# Reshaping a minibinder against an AraC/XylS-type helix-turn-helix protein

The starting design was a 90-residue helical minibinder, set against an HTH araC/xylS-type domain-containing protein from Rubrivirga sp. SAORIC476. The target sequence may represent a single domain.

Target: MEEDLASDLGMSTPTFYQRFKDVTGLTPLRFQKEVRLQEARRLLLVGGADAATAGYRVGYNDPSHFSRDYKRPFGEPPMQDVERVRETADAGALD

Starting design: SRARRVIREAIRLLEAIVSLLPSPAQREAVRELVRGLREGLDSGEDPVERLKREFAEFERALRDLGERRAAKRLARRLFRNIRRAVRRAR

A model of the two together, with the target as the first chain:
């Protein structure tokens, strides 16, 4: 993934990593993880997808790996997050 | 100029970012940003002023898509880091 991107830009892989990090503040892998998890959360909360479908749609091929990665930024597993948001919506609007 | 070279590199990195985004709407928003920055290179416009305008439009597009605070925070980080690199190259 990063090697393919670096090659497309005419850069060595280390140069690409440094330049990507200079711009985004993140390595390419961490950036991809962050954007995948944000999109997965949207699919769960707005799109009505179950956890396996949301994880698969954003590029995870292992539901356990998806659940662990999801917990890190959002504090709980995908379906628990959905239930918490649903309970909060019943008590008030989610912004 | 060195500033234009920095912006060309930023454009290439933003194109790499497009390939990492899972959402078609997010990909298109970044493609529009790239298009605007590329046009700025051809115009002779002050690159810092063009960068500022294009990122303001990009943030507006993210807001219109209903993007969460995390996406907007990342967009602001991109702008600040690229602007700093352009200013250092001047």
């Amino acid at each position: 993934m990063e090697e393919d991107l670096a090659s497309d830009l005419g850069m060595s892989t280390p140069t690409f990593y440094q330049r990507f990090k200079d711009v985004t503040g993140l390595t390419p892998l961490r950036f991809q993880k962050e954007v995948r998890l944000q999109e997965a959360r949207r699919l769960l909360l707005v799109g009505g997808a179950d956890a396996a479908t949301a994880g698969y749609r954003v590029g995870y091929n292992d539901p356990s790996h998806f659940s662990r990665d999801y917990k890190r930024p959002f504090g709980e597993p995908p379906m628990q997050d959905v239930e918490r948001v649903r309970e909060t919506a019943d008590a008030g609007a989610l912004d | 100029s060195r500033a234009r070279r920095v912006i060309r590199e930023a454009i290439r990195l933003l194109e790499a970012i497009v390939s990492l985004l899972p959402s078609p709407a997010q990909r298109e928003a970044v493609r529009e940003l790239v298009r605007g920055l590329r046009e700025g290179l051809d115009s002779g416009e002050d690159p810092v002023e063009r960068l500022k305008r294009e990122f303001a439009e990009f943030e507006r597009a993210l807001r219109d898509l209903g993007e969460r605070r995390a996406a907007k925070r990342l967009a602001r980080r991109l702008f600040r880091n690229i602007r700093r690199a352009v200013r250092r190259a001047r």

The binder faced the target with its first helix, the following loop and its fourth helix. On helix 1, Leu13, Ile17 and Leu20 covered a hydrophobic patch formed by the target's Phe16, Phe20 and Phe31, while Glu9 paired with target Arg19. Leu21 and Pro22 in the loop rested on target Val35. From helix 4, Leu74 met target Phe31, and Leu78, Asn81 and Ile82 gathered around target Val23.

All structures and binding outcomes here were computed, and none was measured in an assay. Each mutant was made from, and compared with, the best design up to that point, called the incumbent.

## 1. Position 9

Changing glutamate 9 to tyrosine on helix 1 made predicted binding much weaker. Glu9 had lain against the target's Met11 and formed a salt bridge with its Arg19. The mutant could not be placed reliably on the target. Tyrosine is bulky and uncharged, so the loss of that charge pair is a plausible cause.

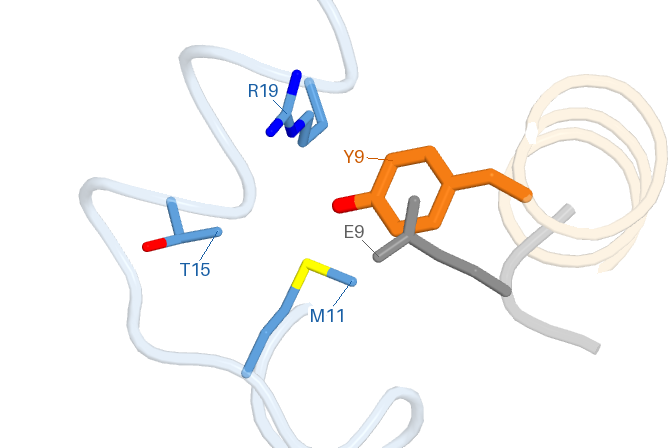
Glutamate 9 to tyrosine beside target Met11, Thr15 and Arg19, with the old side chain gray, the new one orange and target residues blue. Here and below, any dashes link polar atoms that lie close in one sampled model; the text goes by what most predictions agree on, which may be fewer bonds.

## 2. Position 74

Leucine 74 to phenylalanine, on helix 4, was inferior by the score. The ring kept the leucine's contact with target Phe31 and also reached target Thr24. Those contacts do not explain the decline, but they show that touching more of the target need not help.

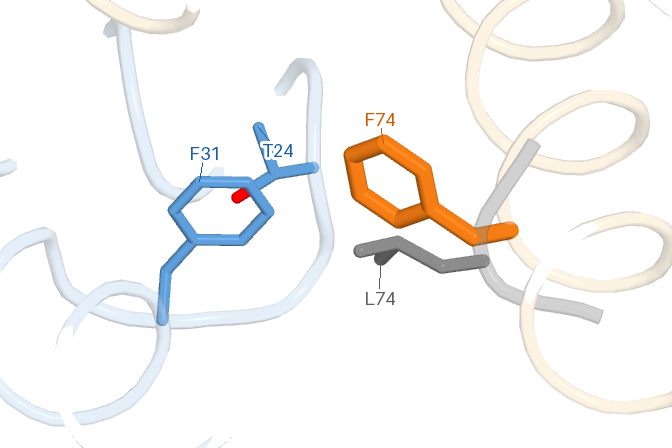
Leucine 74 to phenylalanine, with target Thr24 and Phe31.

## 3. Positions 71 and 78

Two helix 4 substitutions, alanine 71 to isoleucine and leucine 78 to methionine, gave a predicted gain. Ala71 had made no consistent contact, whereas the larger Ile71 reached the target's Val35 and Gln38. Met78 sat on target Val23 and Thr24 as leucine had, and binder Leu74 picked up Thr24. Burying more nonpolar surface may have helped, though this mutant could not apportion the credit. It became the incumbent.

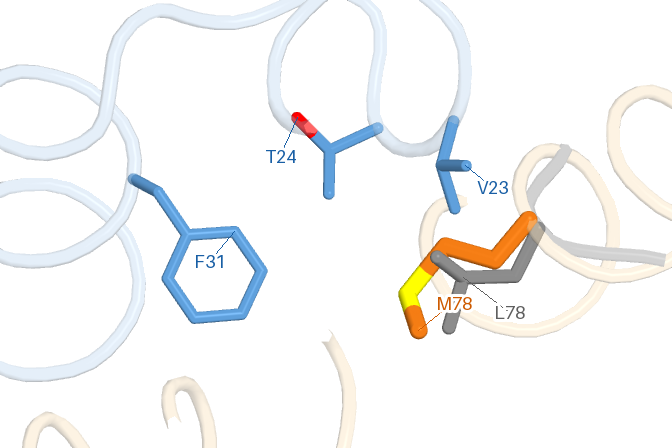
Leucine 78 to methionine, with target Val23, Thr24 and Phe31.

## 4. Position 17

Predicted binding was stronger when isoleucine 17 was changed to valine. Although one carbon smaller, this helix 1 side chain still touched the target's Phe20 and Phe31. Nearby, binder Leu20 gained target Pro28, while binder Leu74 let go of target Thr24. The smaller residue perhaps allowed the helix to settle more comfortably on the aromatic patch. Val17 was carried forward.

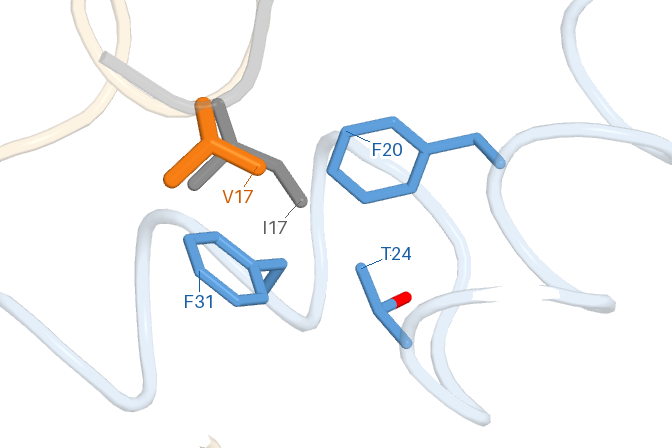
Isoleucine 17 to valine, with target Phe20, Thr24 and Phe31.

## 5. Positions 12 and 21

Arginine 12 to methionine, together with leucine 21 to aspartate, brought a large predicted loss. In the incumbent, Arg12 lay on target Leu9 and Leu21 on target Val35; the mutant had no dependable bound arrangement. A carboxylate is costly to bury against valine, which makes Asp21 a suspect, but neither substitution was tested alone.

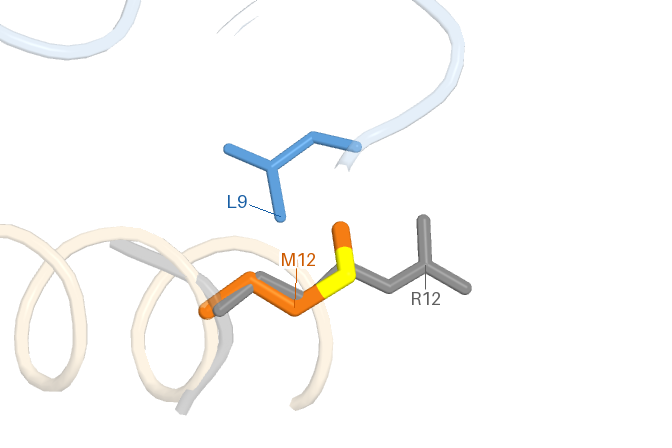
Arginine 12 to methionine, with target Leu9.

## 6. Positions 12 and 22

The predicted effect of arginine 12 to tyrosine plus proline 22 to tyrosine was strongly negative. Tyr12 kept target Leu9, added Leu5 and hydrogen-bonded to the backbone of the target's Leu5 and Ala6. In the loop, Tyr22 hydrogen-bonded to target Arg36 and the Val58 backbone, but gave up the proline's contacts with target Val35 and Glu39.

Elsewhere, binder Glu9, Leu20 and Ala70 parted from target Met11, Pro28 and Gln38, respectively. The new hydrogen bonds apparently did not make up for a poorer overall fit.

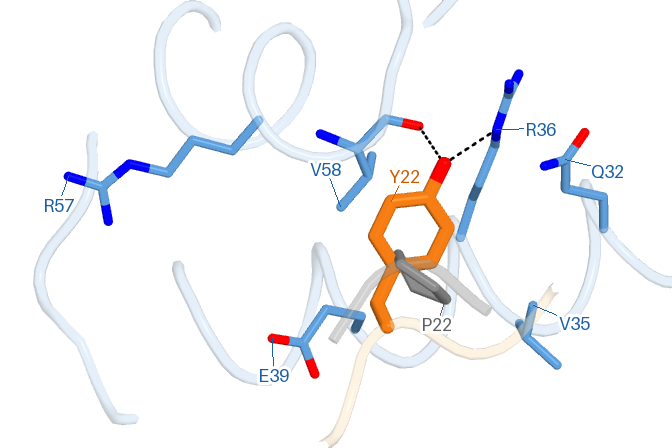
Proline 22 to tyrosine, with target residues including Val35, Arg36, Glu39 and Val58.

## 7. Position 78

Methionine 78 to isoleucine left predicted binding about the same. Both side chains rested on the target's Val23 and Thr24, although binder Asn81 no longer lay against target Asp22. The site seemed to accept branched and unbranched nonpolar residues of similar size. The incumbent kept Met78.

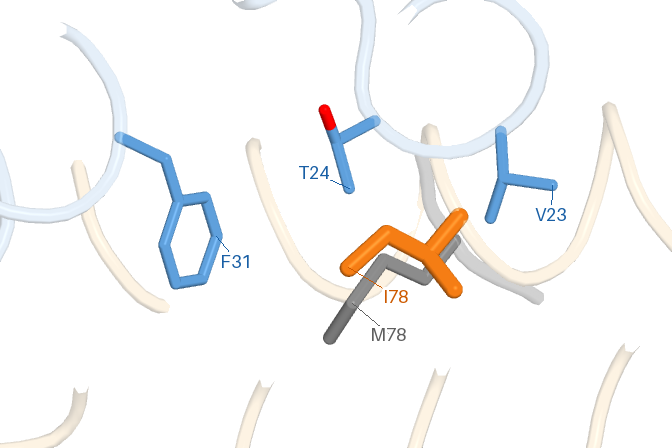
Methionine 78 to isoleucine, with target Val23, Thr24 and Phe31.

## 8. Positions 12 and 17

A mutant combining arginine 12 to methionine with valine 17 to tyrosine was far inferior by the score. Arg12 had touched target Leu9, and Val17 target Phe20 and Phe31, but no trustworthy complex emerged after the change. A site that preferred valine to isoleucine probably had little room for tyrosine, although Met12 may have contributed.

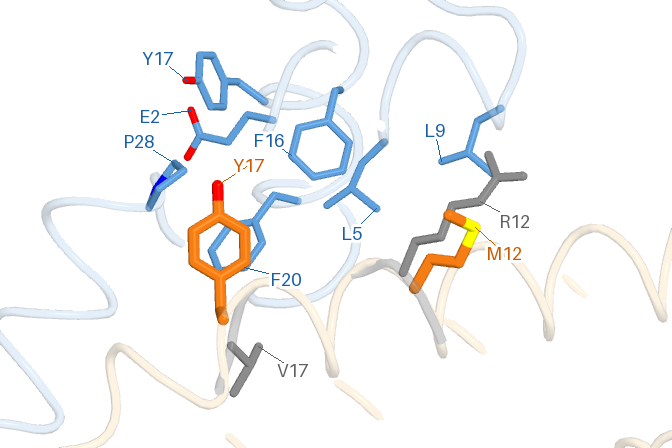
Valine 17 to tyrosine and arginine 12 to methionine, with target residues including Leu5, Leu9, Phe16 and Phe20.

## 9. Positions 16, 21 and 74

Alanine 16 to methionine, leucine 21 to arginine and leucine 74 to asparagine together made predicted binding much weaker. The original residues had all met hydrophobic target side chains: Ala16 lay on Phe16 and Phe20, Leu21 on Val35, and Leu74 on Phe31. The mutant's position was uncertain, so crowding at 16 could not be distinguished from lost nonpolar contact at the other sites.

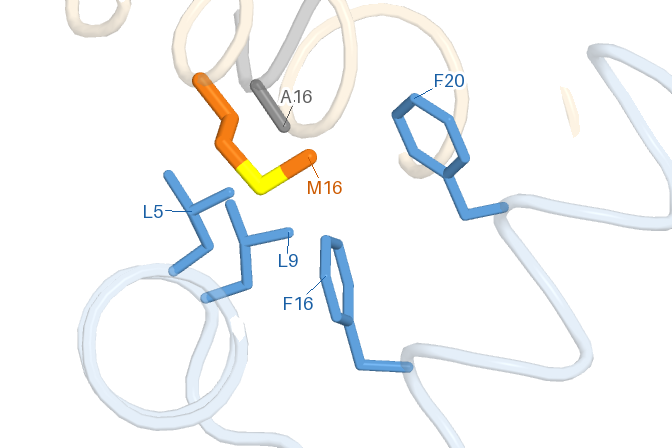
Alanine 16 to methionine, overlaid on the earlier design's pose, with target Leu5, Leu9, Phe16 and Phe20.

## 10. Positions 16, 22 and 77

A large predicted loss followed alanine 16 to leucine, proline 22 to glutamine and arginine 77 to lysine. Ala16 had faced the target's aromatic patch, Pro22 its Val35, Arg36, Glu39 and Val58, and Arg77 its Thr24. No credible docking remained. Leucine may have been too large, or glutamine may have loosened a loop stiffened by proline; the individual effects were unresolved.

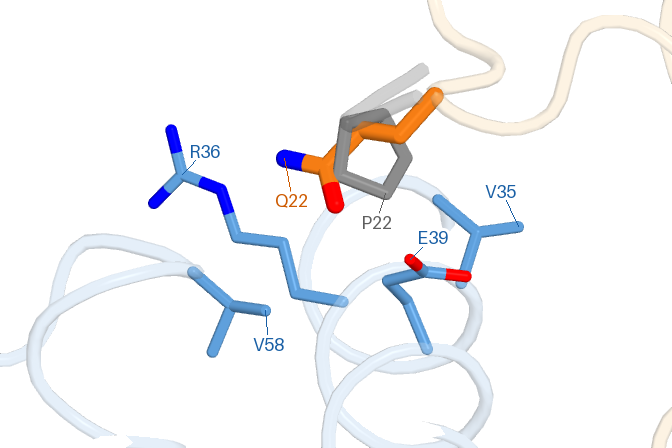
Proline 22 to glutamine, with target Val35, Arg36, Glu39 and Val58.

## 11. Positions 19, 23 and 68

With serine 19 to glutamine, serine 23 to aspartate and arginine 68 to tyrosine, the predicted effect was negative. All three original residues had only grazed the target. Gln19 now rested on target Leu5 and Tyr68 on target Arg42, but Asp23 put a negative charge near target Glu39, and binder Pro22 lost target Val58. Repulsion at the loop may have outweighed the added contacts.

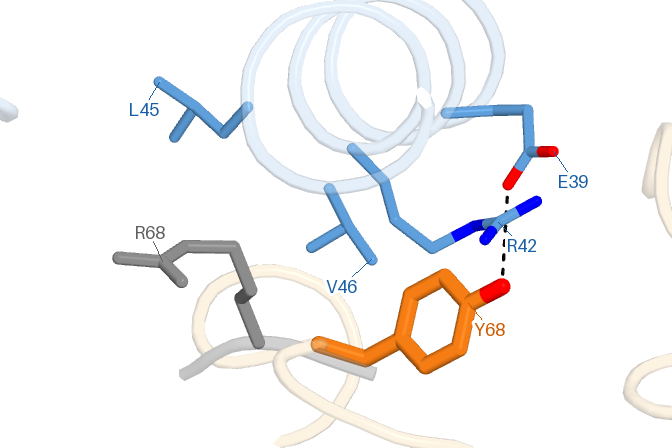
Arginine 68 to tyrosine, with target Glu39, Arg42, Leu45 and Val46.

## 12. Position 74

Leucine 74 to arginine made predicted binding much weaker. Arg74 retained target Phe31, reached Leu26, hydrogen-bonded to the Thr24 backbone and formed a salt bridge with Glu34. Meanwhile binder Arg77 lost target Thr24, and binder Asn81 lost its side-on contact with target Asp22. The new interactions looked favorable, and these small losses do not readily explain so large a drop.

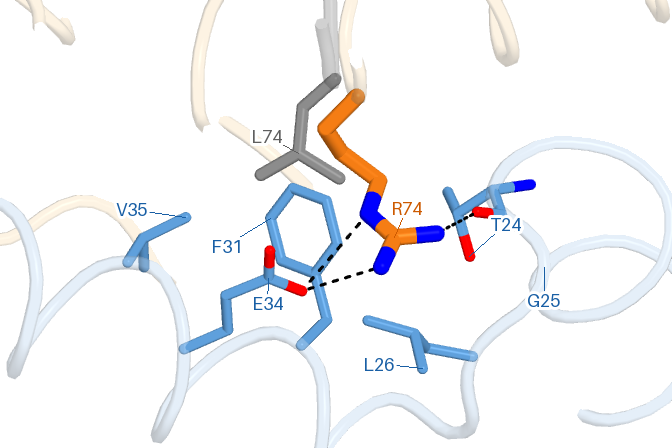
Leucine 74 to arginine, with target residues including Thr24, Leu26, Phe31 and Glu34.

## 13. Position 16

Alanine 16 to valine was essentially neutral by the score. Valine kept the target's Phe16 and Phe20 and added its Leu5, which binder Leu20 ceased to touch. One contact seems simply to have replaced another, and Ala16 stayed.

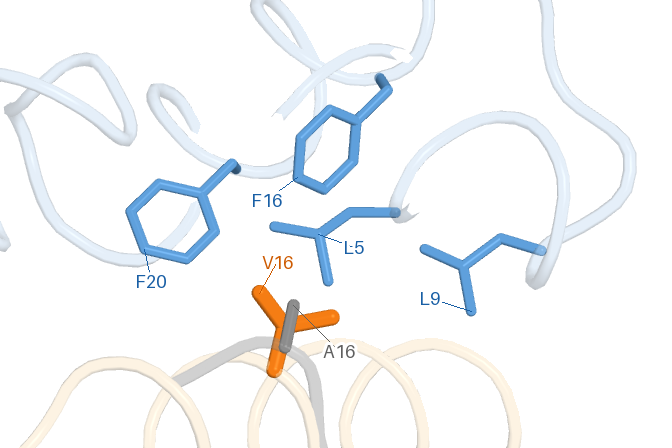
Alanine 16 to valine, with target Leu5, Leu9, Phe16 and Phe20.

## 14. Positions 9, 12 and 21

Glutamate 9 to lysine, arginine 12 to histidine and leucine 21 to aspartate produced a steep predicted loss. The incumbent had used these positions to engage target Arg19, Leu9 and Val35, respectively, and the mutant found no convincing placement. Lysine would face Arg19 with a like charge, and aspartate would again meet a nonpolar surface. Either could have been damaging, as could the histidine.

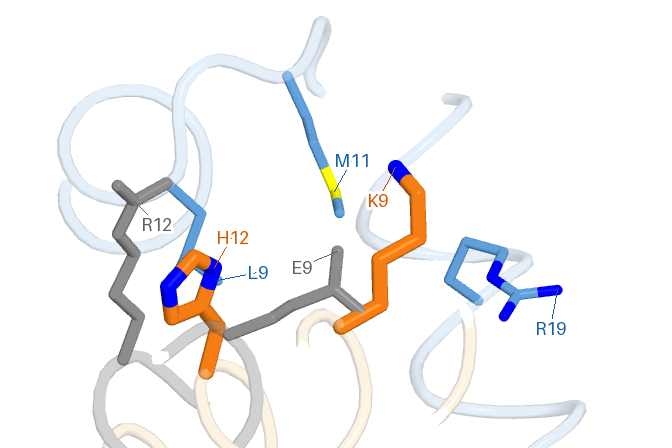
Glutamate 9 to lysine and arginine 12 to histidine, with target Leu9, Met11 and Arg19.

## 15. Position 70

Predicted binding barely moved with alanine 70 to glycine. The alanine on helix 4 had touched target Gln38, which glycine only brushed. That methyl group apparently contributed little, and the incumbent was retained.

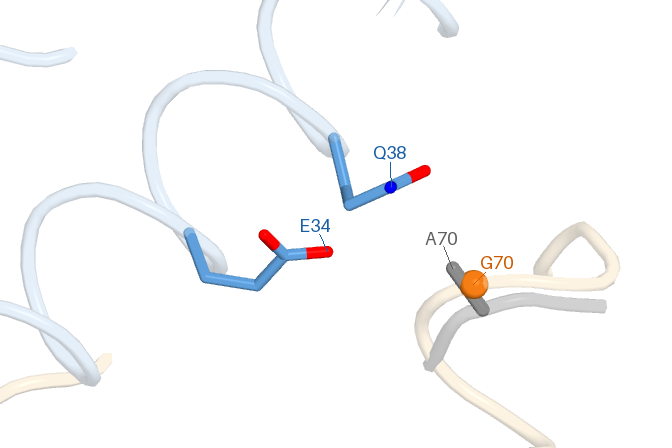
Alanine 70 to glycine, with target Glu34 and Gln38.

## 16. Position 78

Methionine 78 to arginine was markedly inferior by the score. Methionine had covered the target's Val23 and Thr24, whereas the mutant could not be positioned with any certainty. A long, charged side chain probably suited this largely nonpolar site poorly, in contrast to leucine, methionine and isoleucine.

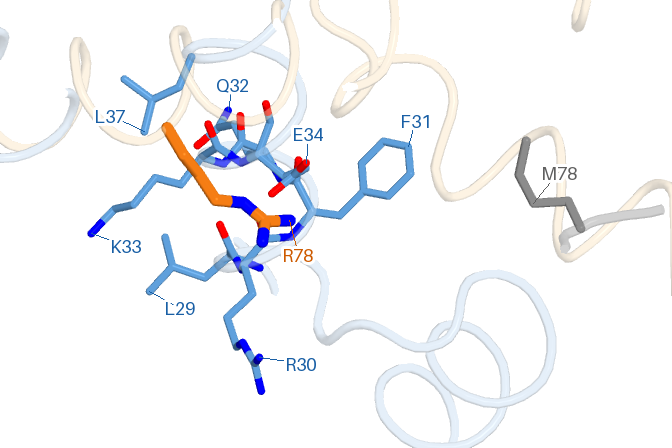
Methionine 78 to arginine, overlaid on the earlier design's pose, with target residues including Arg30, Phe31, Lys33 and Glu34.

## 17. Positions 21 and 67

Two loop substitutions, leucine 21 to phenylalanine and glutamate 67 to aspartate, gave a predicted loss. Phe21 added target Phe31 to the existing Val35 contact, and Asp67 remained a like charge near target Glu39. Along helix 1, binder Glu9, Ala16 and Leu20 lost target Met11, Phe16 and Pro28, respectively. The ring may have nudged that helix out of place, though its effect was not isolated.

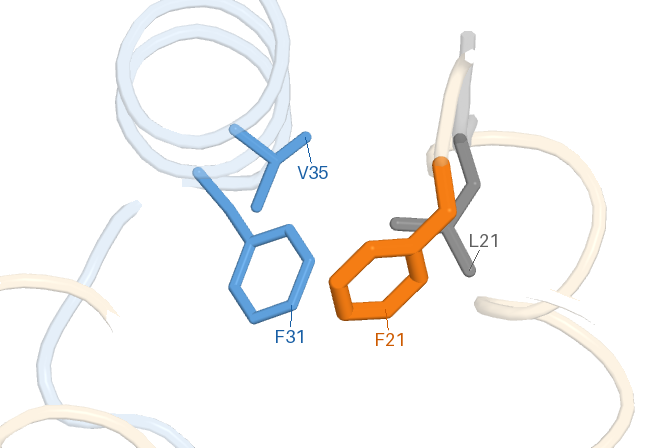
Leucine 21 to phenylalanine, with target Phe31 and Val35.

## 18. Positions 19, 68 and 74

Serine 19 to lysine, arginine 68 to serine and leucine 74 to arginine together made predicted binding stronger. Ser19 and Arg68 had scarcely reached the target. Now Lys19 lay along target Leu5 and formed a salt bridge with Asp8, while Ser68 hydrogen-bonded to target Gln38. Arg74 met the target's Thr24 backbone, Leu26, Phe31 and Glu34 as in mutant 12, and binder Arg77 again lost Thr24.

Since Arg74 alone had caused a large predicted loss, the gain evidently depended on one or both companion substitutions. All three passed into the new incumbent.

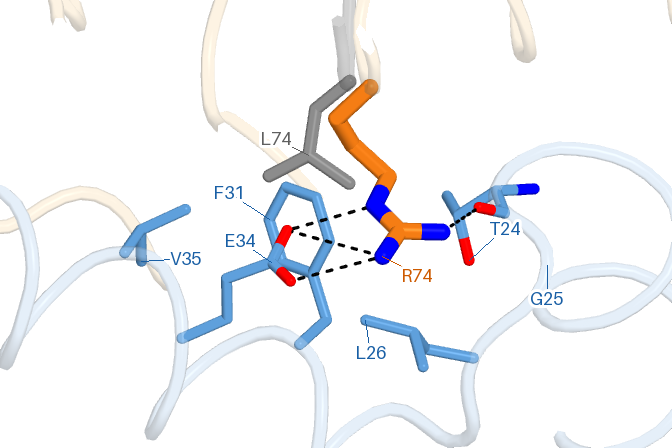
Leucine 74 to arginine, with target Thr24, Gly25, Leu26, Phe31, Glu34 and Val35.

## 19. Position 78

The predicted effect of methionine 78 to tyrosine was sharply negative. Tyrosine still touched target Val23 but lost Thr24. Its rigid ring probably fitted less well than the medium-sized aliphatic side chains, which had all covered both residues.

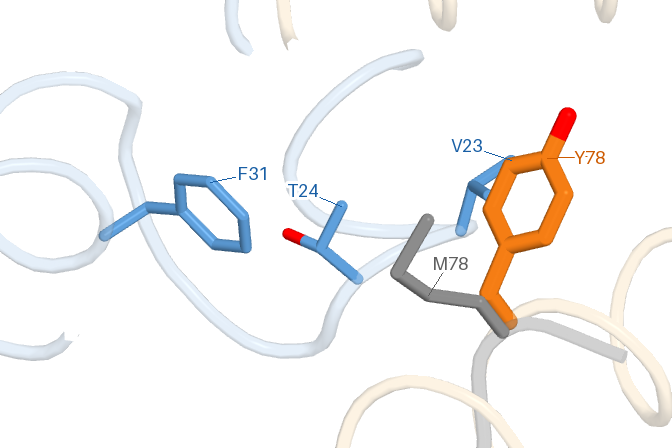
Methionine 78 to tyrosine, with target Val23, Thr24 and Phe31.

## The final design and what the target wants

Mutant 18 was the best overall, far superior to the start by the score, with a confidently modelled interface. It differed from the start by Val17, Lys19, Ser68, Ile71, Arg74 and Met78.

Final design: SRARRVIREAIRLLEAVVKLLPSPAQREAVRELVRGLREGLDSGEDPVERLKREFAEFERALRDLGESRAIKRRARRMFRNIRRAVRRAR

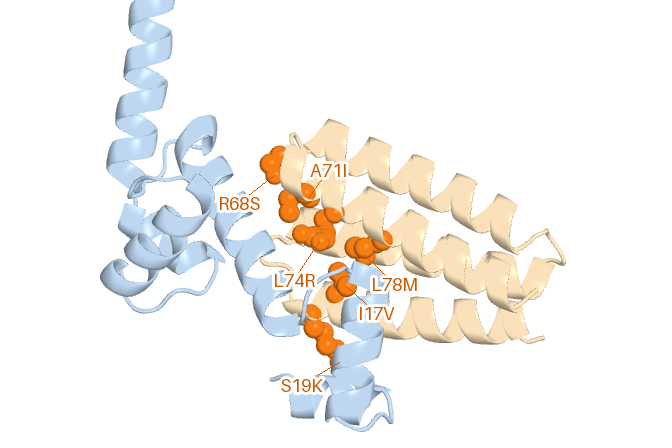
The whole final complex, with the target pale blue, the binder pale orange and side chains that differ from the start as orange spheres.

The predictions favor a closely fitted nonpolar core. On helix 1, binder Leu13, Val17 and Leu20 cover the target's Phe16, Phe20 and Phe31, with alanine or valine at position 16. Leu21, Pro22 and Ile71 surround target Val35. At position 78, a medium-sized aliphatic residue suits target Val23 and Thr24, next to binder Asn81 and Ile82. Leu13, Leu20, Asn81 and Ile82 were never varied, so their importance rests on modelled contacts alone.

Around that core, the predictions favor complementary polar groups: binder Glu9 opposite target Arg19, and the combination of binder Lys19, Ser68 and Arg74 opposite target Asp8, Gln38 and Glu34. Arg74 is supported only in that company.

They argue against tyrosine at 9, phenylalanine at 74, and arginine or tyrosine at 78. More tentatively, because the evidence came from combined substitutions, they also argue against bulk at 16 or 17, charge or an aromatic ring at 21, replacing Arg12 or Pro22, and adding an acid at 23, next to target Glu39.